# Side-chain chemistry of a minibinder against ribosomal protein bS6

The small ribosomal subunit protein bS6 poses a mixed chemical problem: nonpolar and aromatic side chains lie exposed on its β-sheet, interspersed with charged groups and bordered by loops. A binder that covers this surface must also compensate the polar groups it takes out of water. The starting design is a helical minibinder of 81 residues.

Target sequence: MNKYELAVVLNVKLEDEERAAAIEKVTGYITRFGGTVTNVDEWGKKRLAYEIQKMKEGFYYFIKFDGDSTTPNELEAHVRIMEPVIRYLCVRQEA

Starting binder: MTKEEKKLFKEIKEKLRELADNRAESDDPDKGEELYNELIDLVREASKVFKSAKFLTKAHRKLFEGPTELEEYLEELEKNQ

Predicted structure:
Amino acid sequence: MNKYELAVVLNVKLEDEERAAAIEKVTGYITRFGGTVTNVDEWGKKRLAYEIQKMKEGFYYFIKFDGDSTTPNELEAHVRIMEPVIRYLCVRQEA
Amino acid sequence: MTKEEKKLFKEIKEKLRELADNRAESDDPDKGEELYNELIDLVREASKVFKSAKFLTKAHRKLFEGPTELEEYLEELEKNQ
């Protein structure tokens, strides 16, 4: 088992309920693919490093989880197609 | 680091340079976004290739703060390896 952290940036035009549902869906994928969520760190609304479609802000989440070596690819493949997700990146962490 | 790890690390630093050059010269937002997405892909690949997570533990956080923050992080890693 390895430790991972997924960075996810959500569209700021989402209502609070829609954002919560999106994050629940992401954490559900982690569990579905054999992972275990250990922490969800919400940074809130932040300026984007680079504009996307003239958007200047997004909602930033960092989700720590344990999983096997295949979990990140499976997770990212599903997160990639979620409409509210504008950026994502999963990185292996120190054990 | 292995030769493959060193090559990928060099590619990340070169992409950071390309981003800085675009920002300083044309500041073309479409090219900037393209380069930034390519940088994200390079960091994703590096996370899978590097045997030790020590080099890239916070790379995603720093990159999402901004390219300068990632550059500073990588420089610090080089000094401490």

Every structure and outcome below is computed, and none has been checked by experiment.

At the outset, binder helices 2 and 3 lie across the sheet around target L89 and V91. The loop between them meets target R92, while helix 1 reaches target Y50. Each variant is made from and compared with the working design, the best obtained up to that point.

## G32V and H60I

Binder G32, in helix 2, grazes target Y50. Binder H60, in helix 3, hydrogen-bonds to target E5 and rests against F62, L89 and V91. The call for this pair is that predicted binding is sharply down. No reliable pose emerges. Loss of the histidine's polar bond or crowding by valine could be responsible.

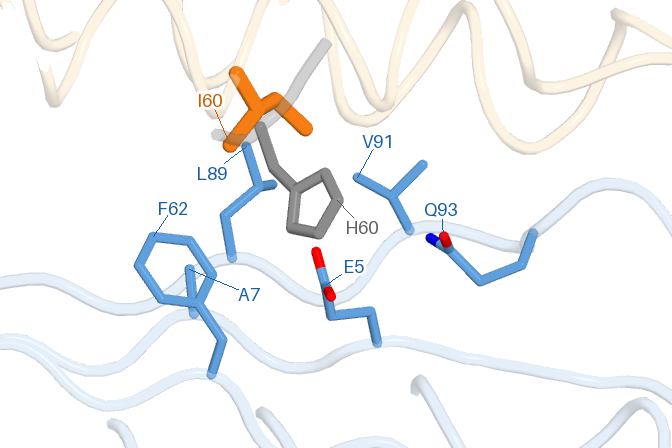
H60I with target E5, F62, L89 and V91, showing the old side chain in gray, the new in orange and target residues in blue. These views use one predicted model apiece and draw its polar contacts as dashes; the text counts only contacts that most of the models share.

## Y36Q

Binder Y36, in helix 2, lies against target A49, Y50 and R87. Per the model, Y36Q probably impairs recognition of the target. Glutamine trades that packing for a hydrogen bond to target R87, and binder S47 and K51 lose their bonds to target R92. The new polar contact may shift the binder at the expense of that distant anchor.

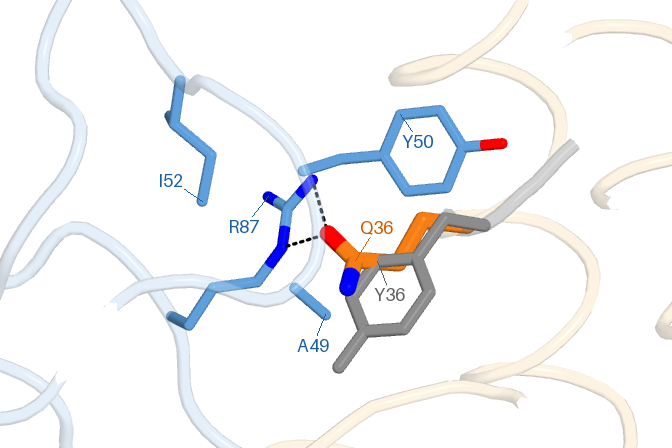
Y36Q with target A49, Y50, I52 and R87.

## R44M and A53S

Binder R44, in helix 2, forms a salt bridge with target E76, touches L89 and bonds to the Y88 backbone. Binder A53, in helix 3, contacts target R92, Q93 and E94. The predicted effect on the target is a probable large impairment. The binder cannot be placed with confidence, so the lost salt bridge is only a candidate cause.

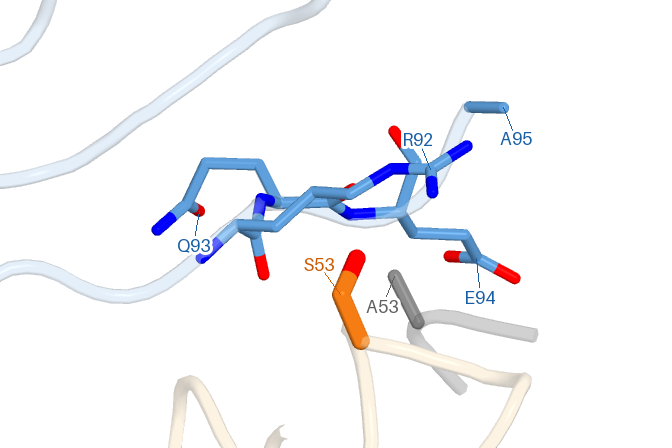
A53S with target R92, Q93 and E94.

## R61K

Binder R61, in helix 3, pairs with target E5 and D41 and lies against W43 and F62, near the like-charged K64. It would seem that R61K leaves predicted affinity far lower. No dependable pose results. Lysine keeps the charge, which suggests that arginine's flat shape or hydrogen-bonding geometry matters here.

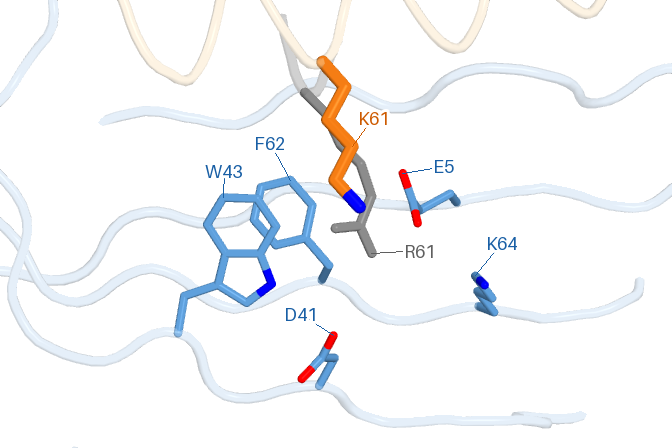
R61K with target E5, D41, W43 and F62.

## R23E and E33P

Binder R23, in helix 1, touches and hydrogen-bonds to target Y50, while binder E33, in helix 2, contacts target I52. Here the call is that predicted binding is flat. Glutamate still bonds to target Y50, and proline now leans on the same ring, perhaps offsetting the lost packing. Neither mutation is kept.

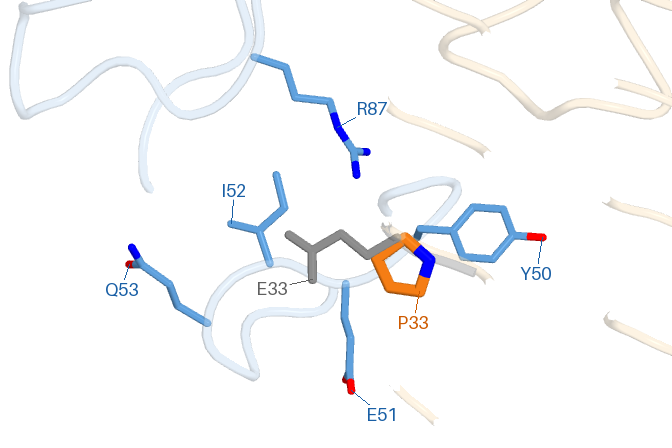
E33P with target Y50, I52 and R87.

## R61H

Binder R61 spans the target's acidic E5 and D41 and aromatic W43 and F62. Per the model, R61H probably leaves recognition intact. Histidine gives up the salt bridges but hydrogen-bonds to target E5 and touches both rings. Taken with the lysine result, this suggests that a planar hydrogen-bond donor counts for more than charge. The working design retains arginine.

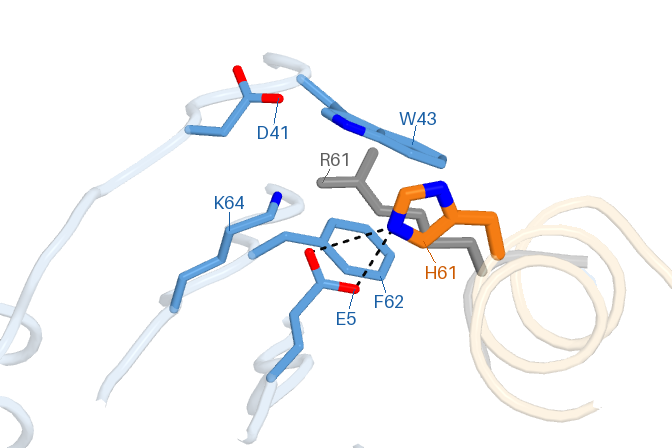
R61H with target E5, D41, W43 and F62.

## L56I and F64W

In binder helix 3, L56 only brushes target V91 and R92, whereas binder F64 sits among target A7, V9, Y60, R87, Y88 and L89. On this target, the prediction is a probable improvement, and both mutations enter the working design. Isoleucine settles against target V91, and tryptophan extends to target W43 and F62. Fuller coverage of the nonpolar sheet is a likely reason, though the two contributions cannot be separated.

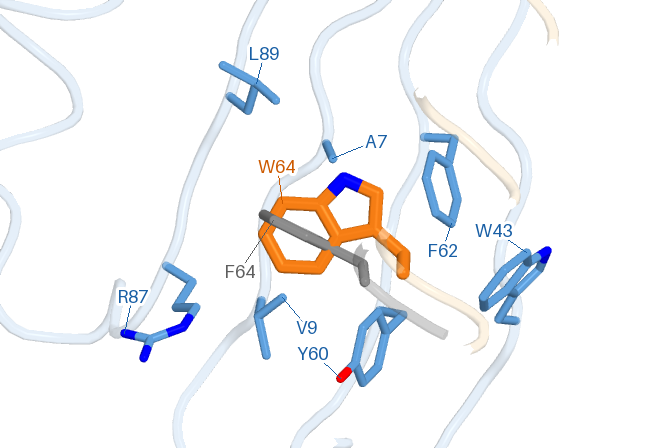
F64W with target A7, V9, W43, Y60 and F62.

## E33S and Y36F

Binder E33 touches target I52, and binder Y36 covers target A49, Y50 and R87. It would seem that the pair leaves modelled affinity higher, and both are carried forward. Serine hydrogen-bonds to target R87, phenylalanine preserves the ring's contacts, and binder P29 now meets target E51. The added polar bond may help, but neither mutation is tested alone.

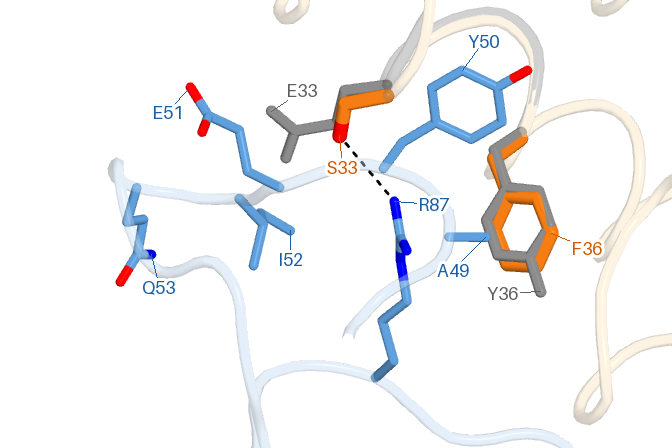
E33S and Y36F with target A49, Y50, I52 and R87.

## P29E and A53Q

Binder P29, in helix 2, rests on target E51, and binder A53 lies against target R92, Q93 and E94. The computed call is that binding is steeply down. Glutamate bonds to the backbone of target E51 but brings like charges together. Glutamine keeps alanine's neighbours, yet binder S47 and F50 lose their bonds to target R92. Repulsion, added bulk or both may be responsible.

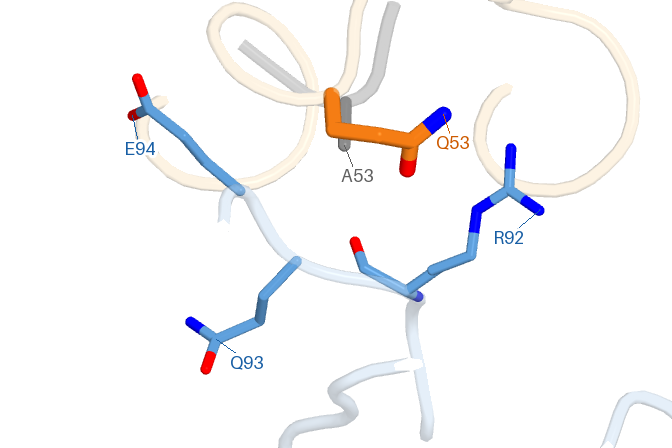
A53Q with target R92, Q93 and E94.

## P29R and S52W

Binder P29 contacts target E51, while S52, in the binder's loop, scarcely reaches target R92. Per the model, the pair probably impairs recognition severely. Arginine gains a salt bridge with target E51, but tryptophan finds no lasting partner, and binder S47, F50 and A53 lose contacts with target R92. The bulky ring may distort the loop.

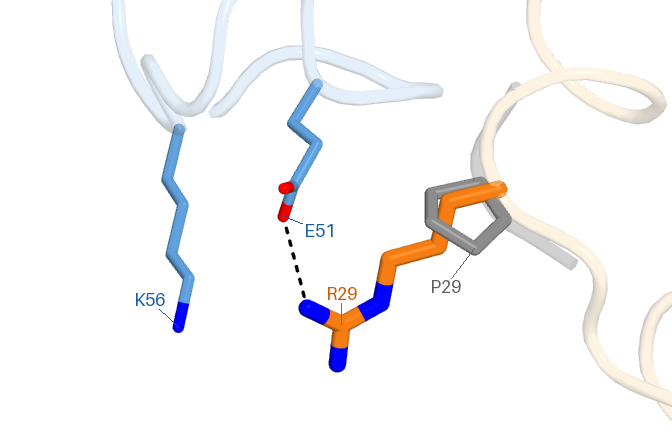
P29R with target E51 and K56.

## R44Y and H60F

Binder R44 pairs with target E76, and binder H60 hydrogen-bonds to target E5 amid nonpolar contacts. The forecast on the target is a probable major impairment. Tyrosine still touches target L89 and phenylalanine keeps histidine's packing, but both polar links vanish. Depriving the two carboxylates of these partners is a plausible cost.

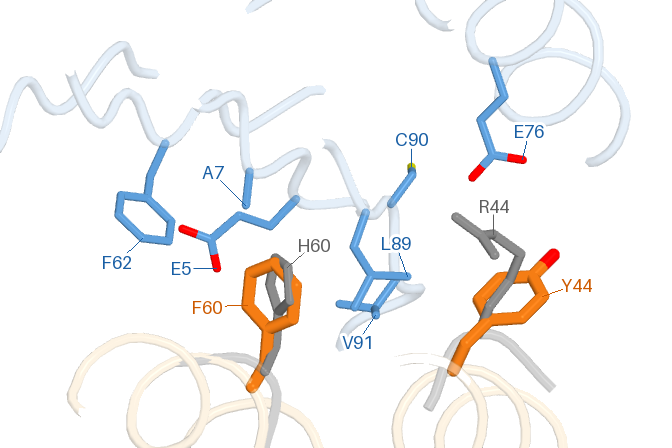
R44Y and H60F with target E5, F62, E76 and L89.

## R44M

Binder R44 both touches target L89 and forms a salt bridge with target E76. It would seem that R44M alone leaves predicted affinity much lower. Methionine retains the nonpolar contact but loses the acid, as tyrosine does. The charge pair therefore appears important, although contacts elsewhere shift too.

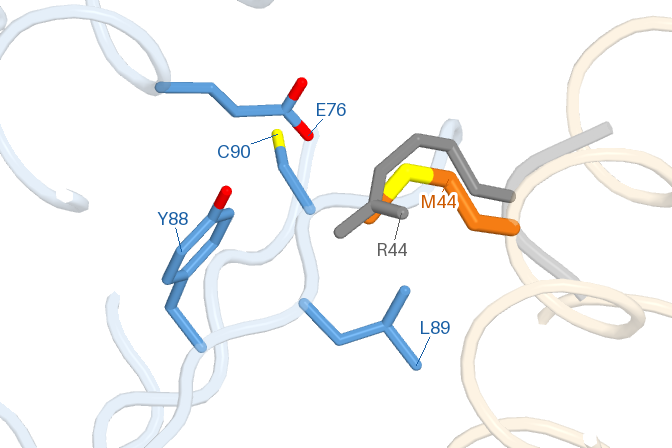
R44M with target E76, Y88 and L89.

## F36G and E65I

Binder F36 lies against target A49, Y50 and R87, and the backbone of binder E65, in helix 3, bonds to target K46. The call is that modelled binding is about level, and the working design stands. Glycine makes almost no contact, but isoleucine meets target W43, and binder L39 and I40 reach target Y50 and R87, respectively. These contacts may compensate for the missing ring.

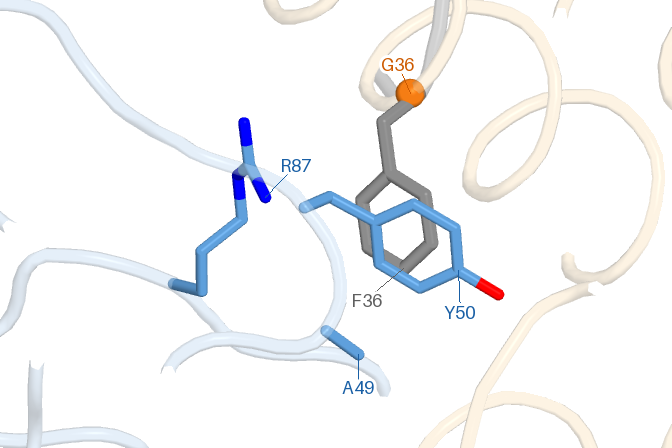
F36G with target A49, Y50 and R87.

## F50A and H60F

Binder F50, in the loop, bonds through its backbone to target R92, and binder H60 bonds to target E5. Per the model, these mutations probably weaken recognition greatly. Alanine keeps the backbone bond, whereas phenylalanine cannot hydrogen-bond to E5, and binder R61 loses its salt bridge with target D41. Disruption around these acids is a likely factor, though removing the loop's ring may also unsettle the binder.

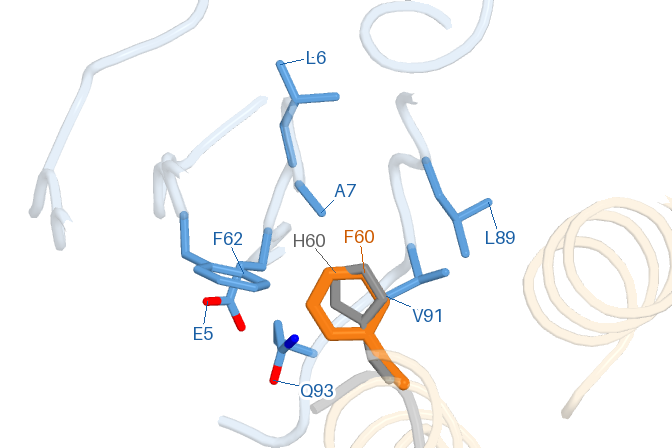
H60F with target E5, A7, F62, L89 and V91.

## R23M and V43E

Binder R23 bonds to the backbone of target A49 and touches target Y50. Binder V43, in helix 2, contacts target L89. Against the target, a probable large impairment is predicted. Methionine only skims A49, glutamate sits against L89, and binder S47 loses contacts with target V91 and R92. A charge on nonpolar surface could be costly, as could the lost arginine bond.

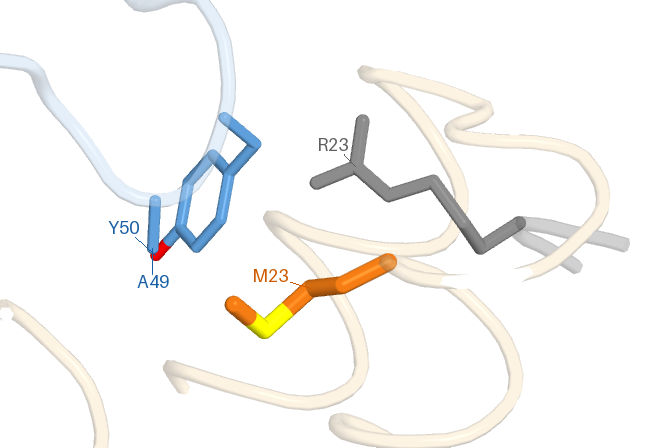
R23M with target A49 and Y50.

## S52Y

Binder S52 has only a glancing contact with target R92. It would seem that S52Y leaves computed affinity far lower. Tyrosine makes no persistent target contact, and binder S47 and F50 lose their bonds to R92. The resemblance to the S52W variant suggests that a large ring here disturbs the loop's backbone.

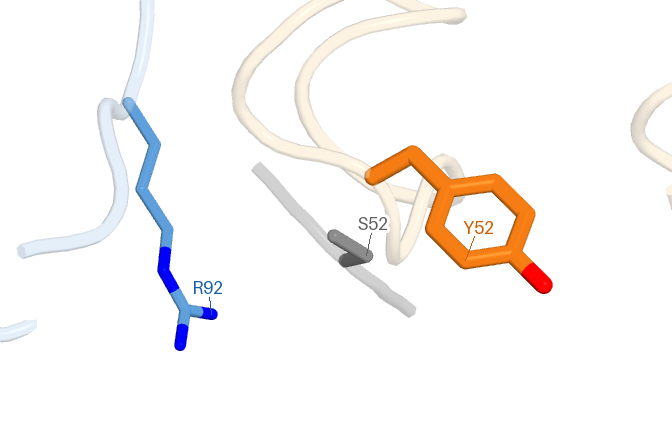
S52Y with target R92.

## P29Q

Binder P29 rests against E51 in a target loop. The call for P29Q is that predicted binding is up, and it joins the working design. Glutamine keeps the contact and adds a hydrogen bond to the E51 backbone. Its neutral amide plausibly supplies this bond without the repulsion that glutamate brings.

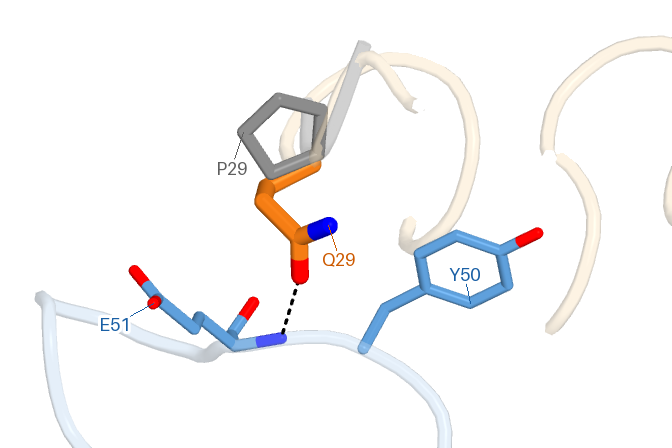
P29Q with target Y50 and E51.

## Q29L and W64R

Binder Q29 bonds to the backbone of target E51, and binder W64 covers target A7, V9, W43, Y60, F62, R87 and L89. Per the model, the pair probably impairs recognition heavily. No trustworthy pose is obtained. Leucine cannot make the amide's bond, and arginine would put charge on a largely nonpolar patch beside target R87, so either may contribute.

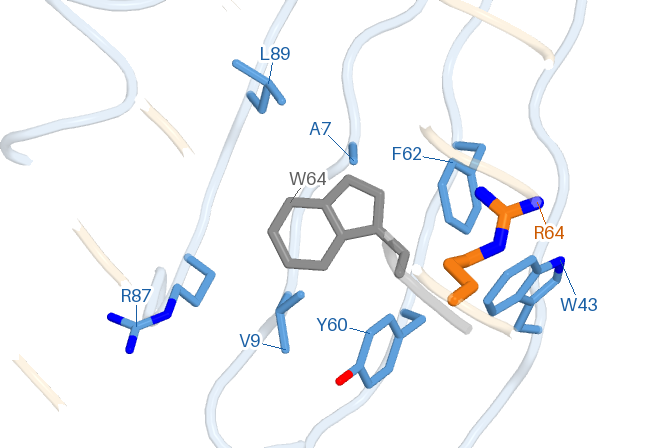
W64R laid onto the earlier design's pose, with target A7, V9, W43, Y60, F62 and R87.

## The resulting design and the target's preferences

The best design overall carries P29Q, E33S, Y36F, L56I and F64W. Its predicted binding is far better than that of the start, and its interface is modelled with confidence.

Final binder: MTKEEKKLFKEIKEKLRELADNRAESDDQDKGSELFNELIDLVREASKVFKSAKFITKAHRKLWEGPTELEEYLEELEKNQ

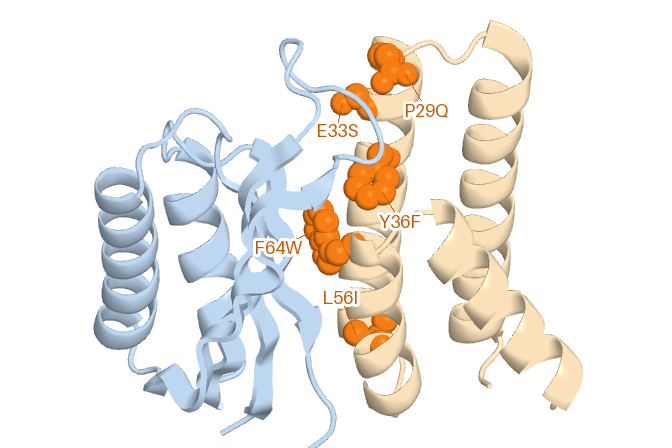
The whole final complex, with the target pale blue, the binder pale orange and side chains that differ from the start as orange spheres.

The predictions favor a nonpolar centre, with a large aromatic at binder position 64 and aliphatic side chains at 40, 43 and 56 over target L89 and V91. They also favor partners for the neighbouring acids: binder R44 for target E76, binder H60 for target E5, and a planar donor, arginine or histidine, at binder position 61. The evidence at 44 and 61 includes single mutations, whereas that at 43, 56, 60 and 64 comes from pairs, and position 40 is supported by its contacts alone.

At the edges, the predictions favor a neutral amide at binder position 29 for the target E51 backbone, and binder S33 together with F36 beside target R87, although other contacts appear able to replace that ring. Hydrogen bonds from binder S47 and F50 to target R92 seem worth preserving, since several poorer variants lose them.

The clearest changes to avoid in the binder are lysine at 61, methionine at 44, glutamine at 36 and a bulky aromatic at 52. Less directly, the predictions also argue against nonpolar replacements for binder H60 and against charge at binder positions 43 and 64.